# A minibinder for the CRIC domain of human CNK3/IPCEF1

The surface that the binder covered on the CRIC domain of the human CNK3/IPCEF1 fusion protein was largely helical. Leucines, isoleucines and phenylalanines offered nonpolar packing, with polar and charged side chains among and around them. The binder, a chain of 68 residues, met this surface with three helices.

Target sequence: NMKNLVLKLRASSHNLQNYISSRRKSPAYDGNTSRKAPNEFLTSVVELIGAAKALLAWLDRAPFTGITDFSVTKNKIIQLCLDLTTTVQKDCFVA

Starting binder sequence: GFEEVDEALDEIEEEAEEVEEEGSESSVERFLEKIARFLQLNAAVLRRAIAENPEFAAYFLGPEELSN

Folding the sequences together gives this model.
Amino acid sequence: NMKNLVLKLRASSHNLQNYISSRRKSPAYDGNTSRKAPNEFLTSVVELIGAAKALLAWLDRAPFTGITDFSVTKNKIIQLCLDLTTTVQKDCFVA
Amino acid sequence: GFEEVDEALDEIEEEAEEVEEEGSESSVERFLEKIARFLQLNAAVLRRAIAENPEFAAYFLGPEELSN
């Protein structure tokens, strides 16, 4: 269901924004929770990438298949997801 | 930053309804463009967060980068 996938995209984006905002507001008093904060940040990025990939997979169905097979923008989305995944994988594989 | 990401999400949501109702080639292409923009904005937010918080850079780059 496309609406559920868009809701997941919004939720993961909201979590990412909340984490970044909390770091900006209390940098001096957040020092002793920094390890916990990066894990929540990474989880939010992984969920955001997953929701985007699921939306692309939903569009790879009839009647949309002919449209999406030749879309330059779909290829750009795939590349953006790979860039984000590469950034996250350095930490996720170590953990 | 965040305001632009939220606007992009609003556009994605609106266009998703158009795709479900219309299913036209143009509505699908606009939907894909809005998703691409959303991801570009999030990539910029991520890079900025790393630049503003050196501890993010250390965590993302892993132990090998920290030893330098």

All structures and outcomes here were computed predictions, and none was measured. At each step a script made one or more substitutions in the best design so far, and these were carried forward only where stated. Substituted residues belong to the binder, and the partners they touched belong to the target.

Step 1. N42→E replaced a second-helix asparagine that lay against target L48. The predicted effect was positive, and the substitution was carried forward. The glutamate kept the L48 contact and added a hydrogen bond to target S13. Its extra methylene probably let it reach the serine hydroxyl while staying beside the leucine.

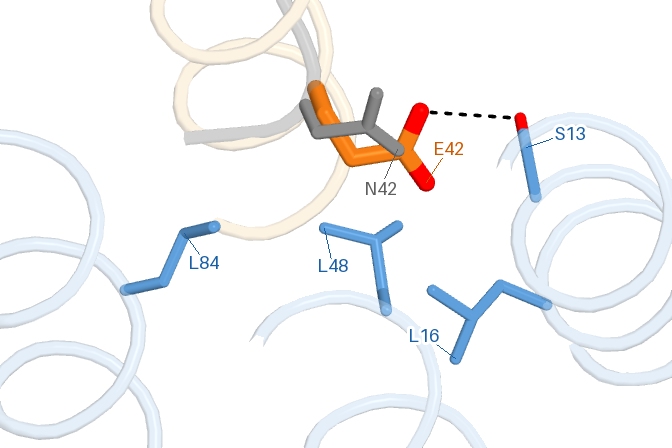
N42→E, with the old side chain in gray, the new one in orange, and target S13, L16, L48 and L84 in blue. Throughout, dashed lines are the polar contacts of just the one model drawn; some don't hold up in repeat predictions, and the text doesn't count them.

Step 2. A36→M lengthened a second-helix residue touching target K76, while F60→V removed a third-helix ring that met P38 and C92. The design ranked about level with the best so far. M36 spread across T73, K76, I77 and L80, and V60 met F41, V88 and C92. Binder L39 lost I77, so packing may have been redistributed more than improved.

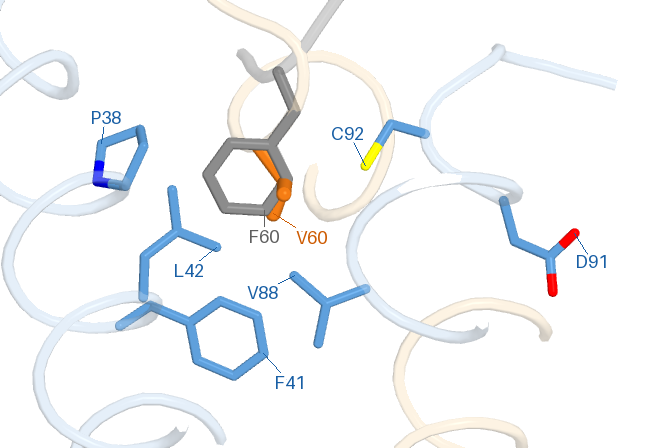
F60→V near target P38, F41, V88 and C92.

Step 3. E25→A shortened a second-helix residue resting on target loop residue I67, and A58→I enlarged a third-helix residue with no lasting partner. The predicted effect was neutral. A25 touched F70 instead and I58 stayed unengaged, which suggested that one small contact had simply been traded for another.

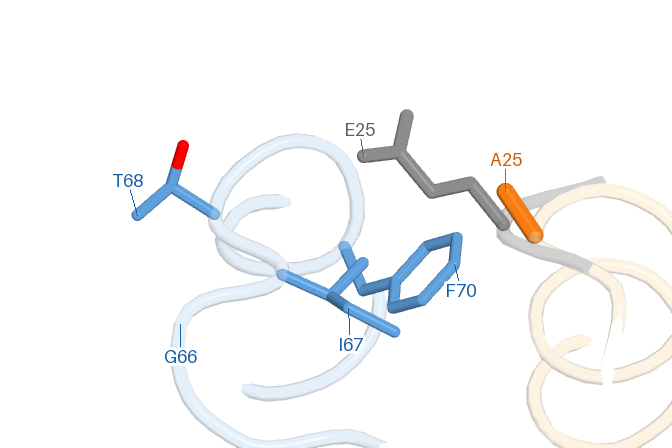
E25→A beside target I67, T68 and F70.

Step 4. E29→L and A43→K altered the second helix, where the glutamate had hydrogen-bonded to target T73 and the alanine had touched L84. The ranking hardly moved. L29 lay against F70, while K43 retained L84 and formed a salt bridge with D83. The new charge pair may have been offset by losses elsewhere, including the contact of binder F31 with target L55.

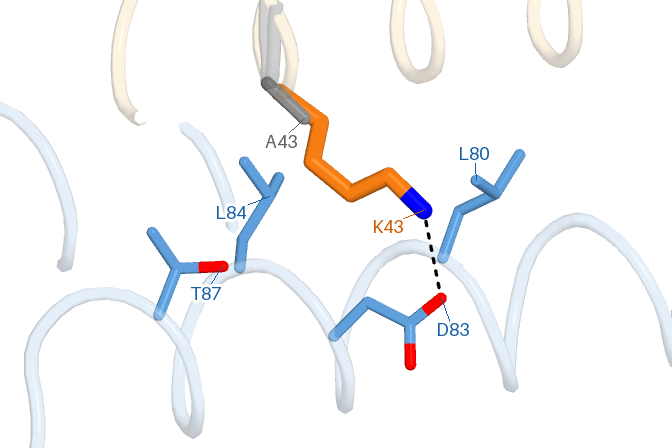
A43→K with target L80, D83, L84 and T87.

Step 5. Y59→M replaced a third-helix tyrosine that hydrogen-bonded to target R23 and Y29 and also touched T33, S34 and P38. The result was a comparable predicted binder. Methionine lay against Y19 and P38 without either hydrogen bond, so flexible nonpolar packing appeared to be an adequate alternative here.

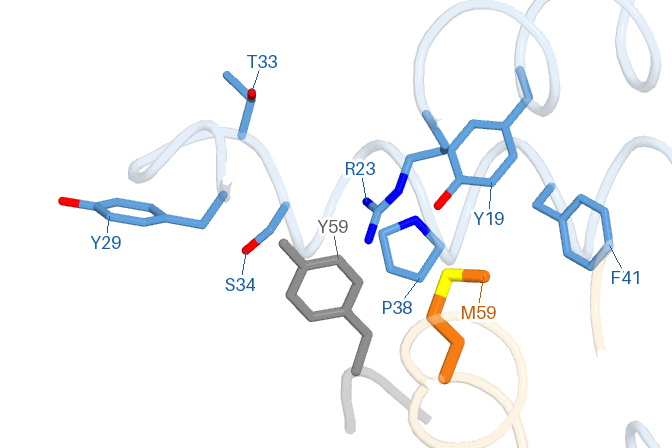
Y59→M among target Y19, R23, Y29 and P38.

Step 6. F38→T, Y59→S and F60→I removed three aromatic rings. F38, in the second helix, had covered target L9, S13 and L48; Y59 had bonded to R23 and Y29; and F60 had touched P38 and C92. This design ranked lower. T38 found no stable partner and S59 only grazed the surface, although I60 met P38, F41 and C92. Lost packing at 38 and 59 was a plausible cause, but the substitutions were not separated.

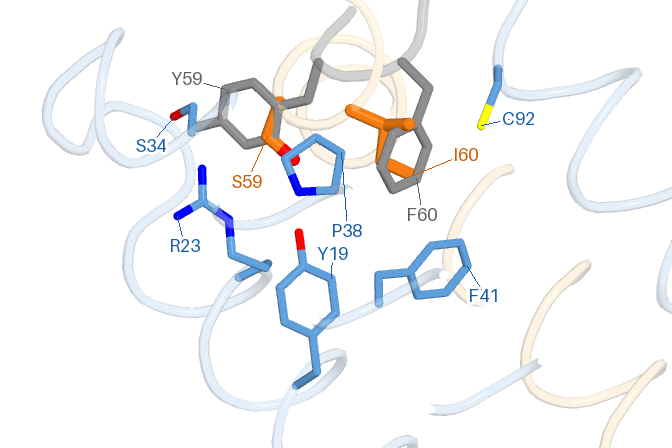
Y59→S and F60→I near target R23, P38 and F41, with the old binder laid onto the new pose.

Step 7. A36→V and Q40→R changed successive turns of the second helix, which had touched target K76 and L80, respectively. The predicted effect was negative. V36 met K76 and I77, while R40 kept L80 but brought its positive charge close to K76. Repulsion may have contributed, as may the modest helix-forming tendency of valine.

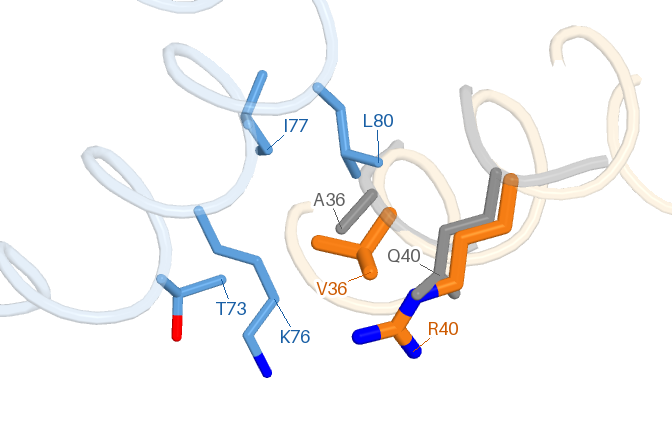
A36→V and Q40→R facing target K76, I77 and L80.

Step 8. E29→L and E42→Q removed two carboxylates, the first bonded to target T73 and the second to S13. The pair gave a poorer predicted binder. L29 made only glancing contact with F70 and T73, whereas Q42 still bonded to S13 and touched L16 and L48. With that bond intact and E29→L tolerated in step 4, the contacts offered no clear explanation.

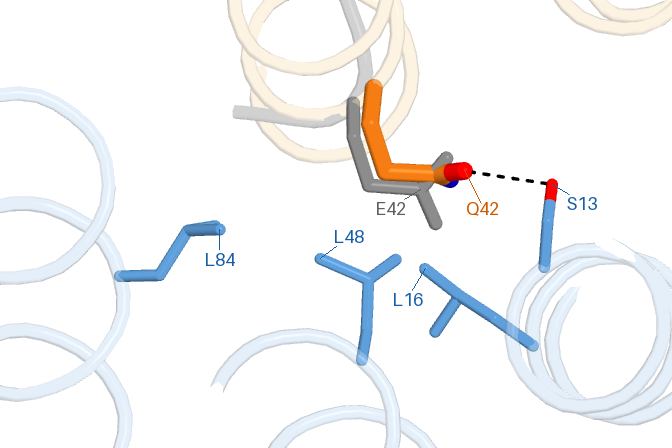
E42→Q beside target S13, L16 and L48.

Step 9. V5→I, E25→A and F38→H came together. V5, in the first helix, had skimmed target S13 and Q17, E25 had touched I67, and F38 had covered L9, S13 and L48. The ranking was essentially unchanged. I5 remained marginal, A25 kept I67, and H38 retained only L9. The full reach of the phenylalanine was apparently dispensable in this setting.

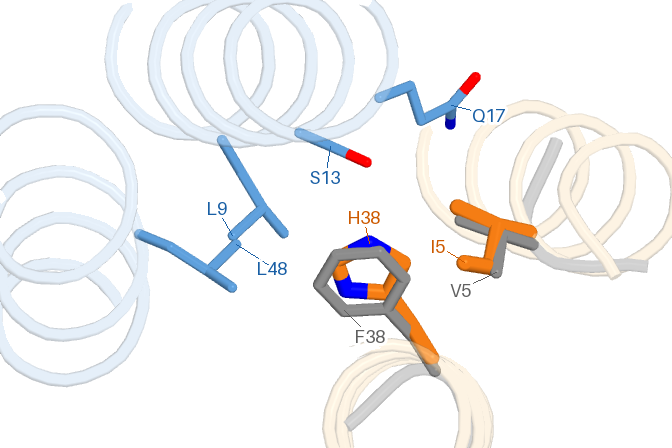
F38→H and V5→I with target L9, S13, Q17 and L48.

Step 10. E29→L was combined with F56→L and Y59→F in the third helix. E29 had bonded to target T73, F56 had rested on Y19 and R23, and Y59 had bonded to R23 and Y29. The variant ranked below the best design so far. L29 met F70, L56 met Y19 and F41, and F59 touched only N39. Since step 5 had lost the tyrosine's hydrogen bonds without penalty, altered third-helix packing seemed a likelier cause than the missing hydroxyl alone.

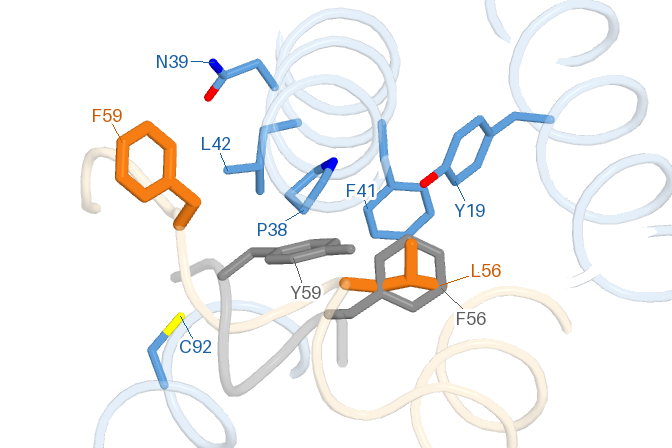
Y59→F and F56→L near target Y19, N39 and F41, with the old binder superimposed on the new pose.

Step 11. F38→L and E42→Q changed neighbours that both contacted target S13 and L48, with F38 also reaching L9. There was little predicted effect. L38 held on to L9, while Q42 kept L48 and hydrogen-bonded to both S13 and Q17. The added bond may have compensated for the smaller side chain at 38.

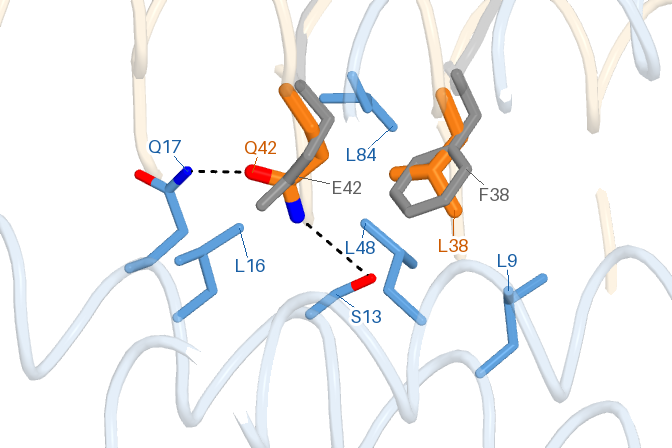
E42→Q and F38→L against target L9, S13, Q17 and L48.

Step 12. A36→V, on its own, enlarged the alanine beside target K76. The design ranked about the same. Valine reached I77 and L80 as well as K76, to no evident benefit. This suggested that the decline in step 7 had involved the arginine, either alone or together with the valine.

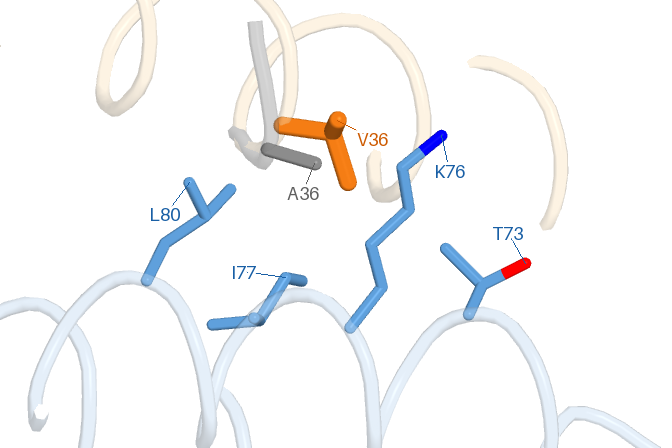
A36→V among target T73, K76, I77 and L80.

Step 13. D6→N neutralized a first-helix aspartate bonded to target Q17, and A43→K replaced the alanine on L84. The predicted effect was slightly positive, and both substitutions were kept. N6 preserved the Q17 bond, while K43 lay along D83 and L84 and formed a salt bridge with D83. That pairing may have helped, but it had also appeared in step 4 without a net gain, and neither substitution was tried alone.

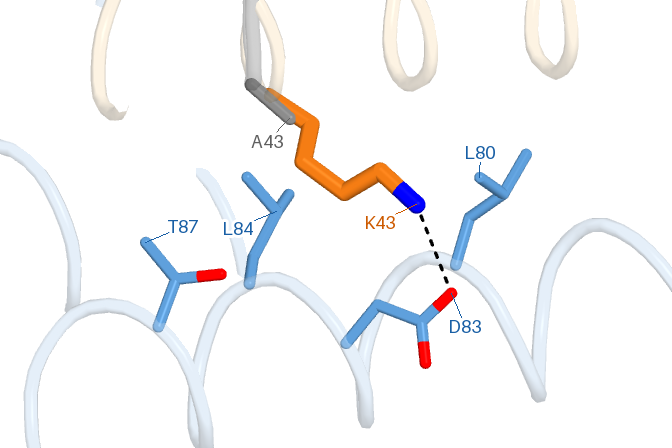
A43→K opposite target D83 and L84.

Step 14. A36→V, F38→H and V45→L all fell in the second helix. In the best design so far, A36 only brushed target T73, K76, I77 and L80, F38 covered L9, S13 and L48, and V45 grazed I20. The combination was a poorer predicted binder. V36 met K76 and I77, H38 kept only L9, and L45 still scarcely reached I20. The first two substitutions had been tolerated before, and the contacts did not show why this set differed.

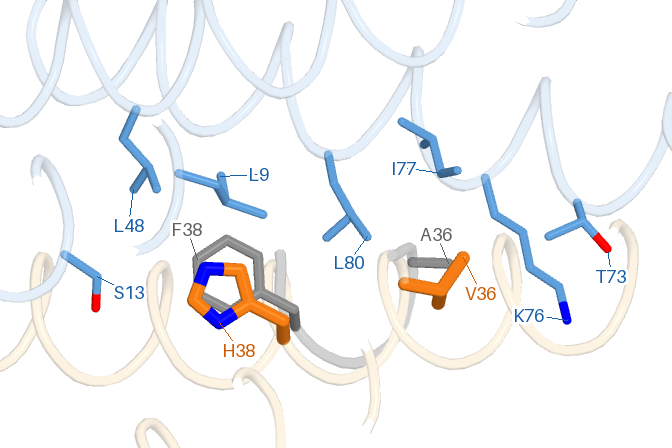
A36→V and F38→H with target L9, L48, K76 and I77.

Step 15. K43→H replaced the lysine that paired with target D83 and touched L84. The ranking held steady. Histidine stayed against both residues and exchanged the salt bridge for a hydrogen bond to T87, so either kind of polar contact appeared to serve.

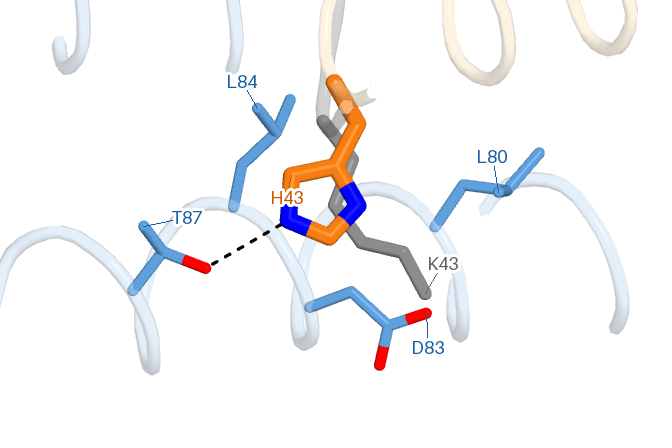
K43→H beside target D83, L84 and T87.

Step 16. L9→E, E29→Y and Q40→L were made together. Binder L9, in the first helix, had rested on target L9 and R10, E29 had bonded to S71, and Q40 had touched L80. The predicted effect was negative. E9 formed a salt bridge with R10 and a hydrogen bond to S13 but lost the target leucine; Y29 met F70, and L40 only skimmed L80. The new polar bonds may not have repaid the cost of putting a charge in a partly nonpolar site, though the other substitutions could also have mattered.

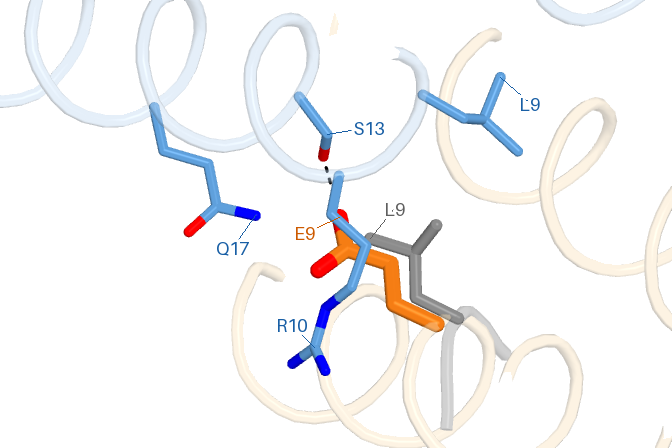
Binder L9→E near target L9, R10 and S13.

Step 17. F2→N removed a first-helix ring lying on target Q17 and I20, and Q40→W enlarged the residue on L80. The variant was a similar predicted binder. N2 kept only Q17, and W40 found no partner beyond L80. Either both sites were permissive or opposing effects cancelled.

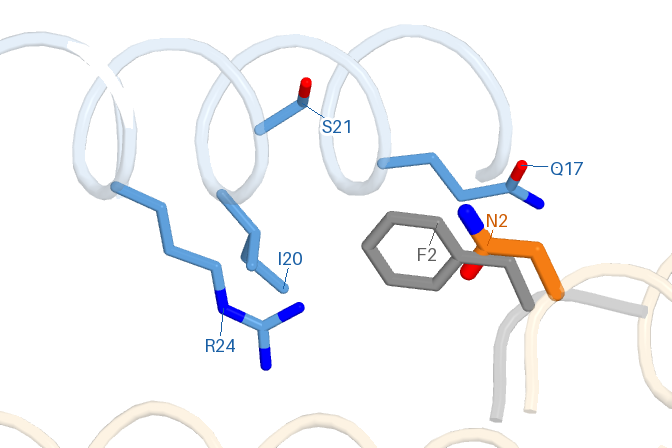
F2→N next to target Q17 and I20.

Step 18. E29→L and L32→M in the second helix were joined by N53→D in the following loop. E29 had bonded to target S71, L32 had sat against L59, T73 and I77, and N53 had hardly reached R23. The design ranked slightly higher, and all three were carried forward. L29 touched D69, M32 spanned L59, F70, T73 and K74, and D53 formed a salt bridge with R23. Methionine's flexible reach and the new charge pair were plausible contributors, although neither was isolated.

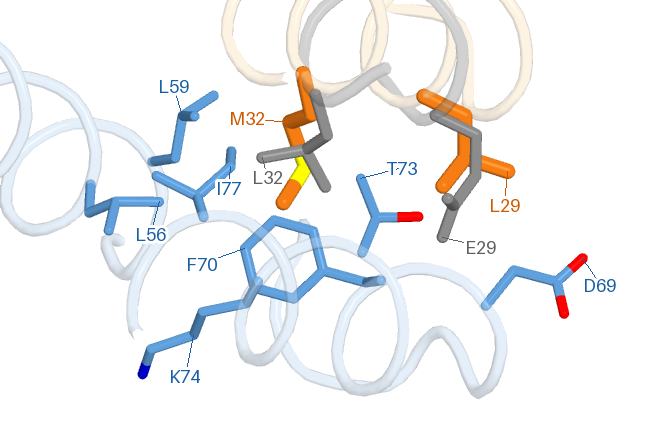
L32→M and E29→L among target L59, D69, F70, T73 and K74.

Step 19. Q40→R replaced the glutamine on target L80, and A58→I replaced an alanine with no persistent contact. The predicted effect was negligible. R40 only grazed L80, whereas I58 met A37, P38, F41, L42 and C92 and made backbone hydrogen bonds with C92 and F93. Binder E55 lost its salt bridge to R23 and binder Y59 lost P38, so the third helix seemed to have exchanged one set of contacts for another.

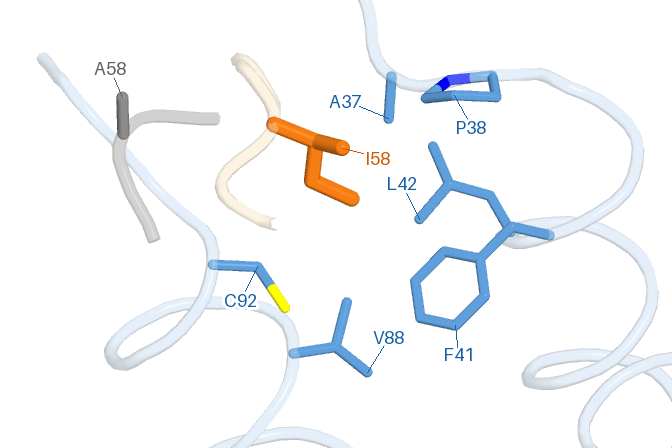
A58→I near target P38, F41, L42 and C92, with the old binder overlaid on the new pose.

The best design overall came from step 18 and carried D6→N, E29→L, L32→M, N42→E, A43→K and N53→D. It ranked far higher than the starting design, and its interface was predicted with moderate confidence.

Final binder sequence: GFEEVNEALDEIEEEAEEVEEEGSESSVLRFMEKIARFLQLEKAVLRRAIAEDPEFAAYFLGPEELSN

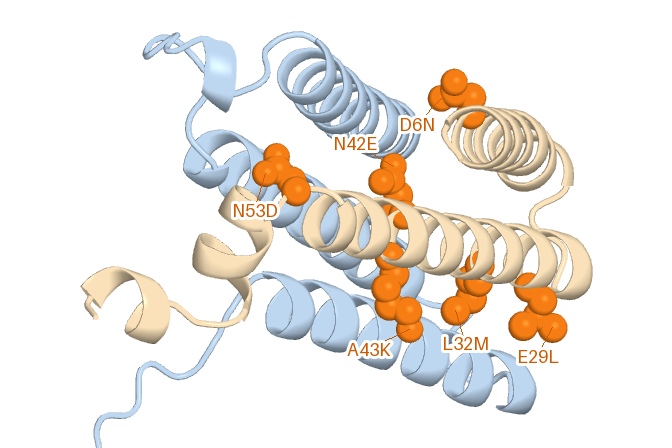
The final complex, with the target in pale blue, the binder in pale orange, and side chains that differ from the start as orange spheres.

The predictions favored a nonpolar binder face built around the second helix. Binder F31, M32, I35, F38, L39 and L46 supplied much of its packing, supported by L9 and I12 in the first helix and F56, Y59 and F60 in the third, although several of these were never varied. Within that face, the clearest preference was for glutamate at binder position 42, long enough to reach target S13 while touching L48. Glutamine made the same bond but gave mixed results in combinations.

Around the nonpolar face, the favored design matched the target's charges. Binder D10 and E13 paired with target R10, E17 and E20 with K3, E52 with R24, and D53 and E55 with R23. Position 43 accepted lysine or histidine, each able to lie against target D83 and L84 and make a polar contact.

Extra bulk at binder positions 36, 40 and 58 brought no net predicted gain. On the evidence of combined substitutions, the predictions argued against small polar residues at both 38 and 59, against disturbing the packing of 56 and 59 together, and against a charge at position 9 or a positive side chain close to target K76.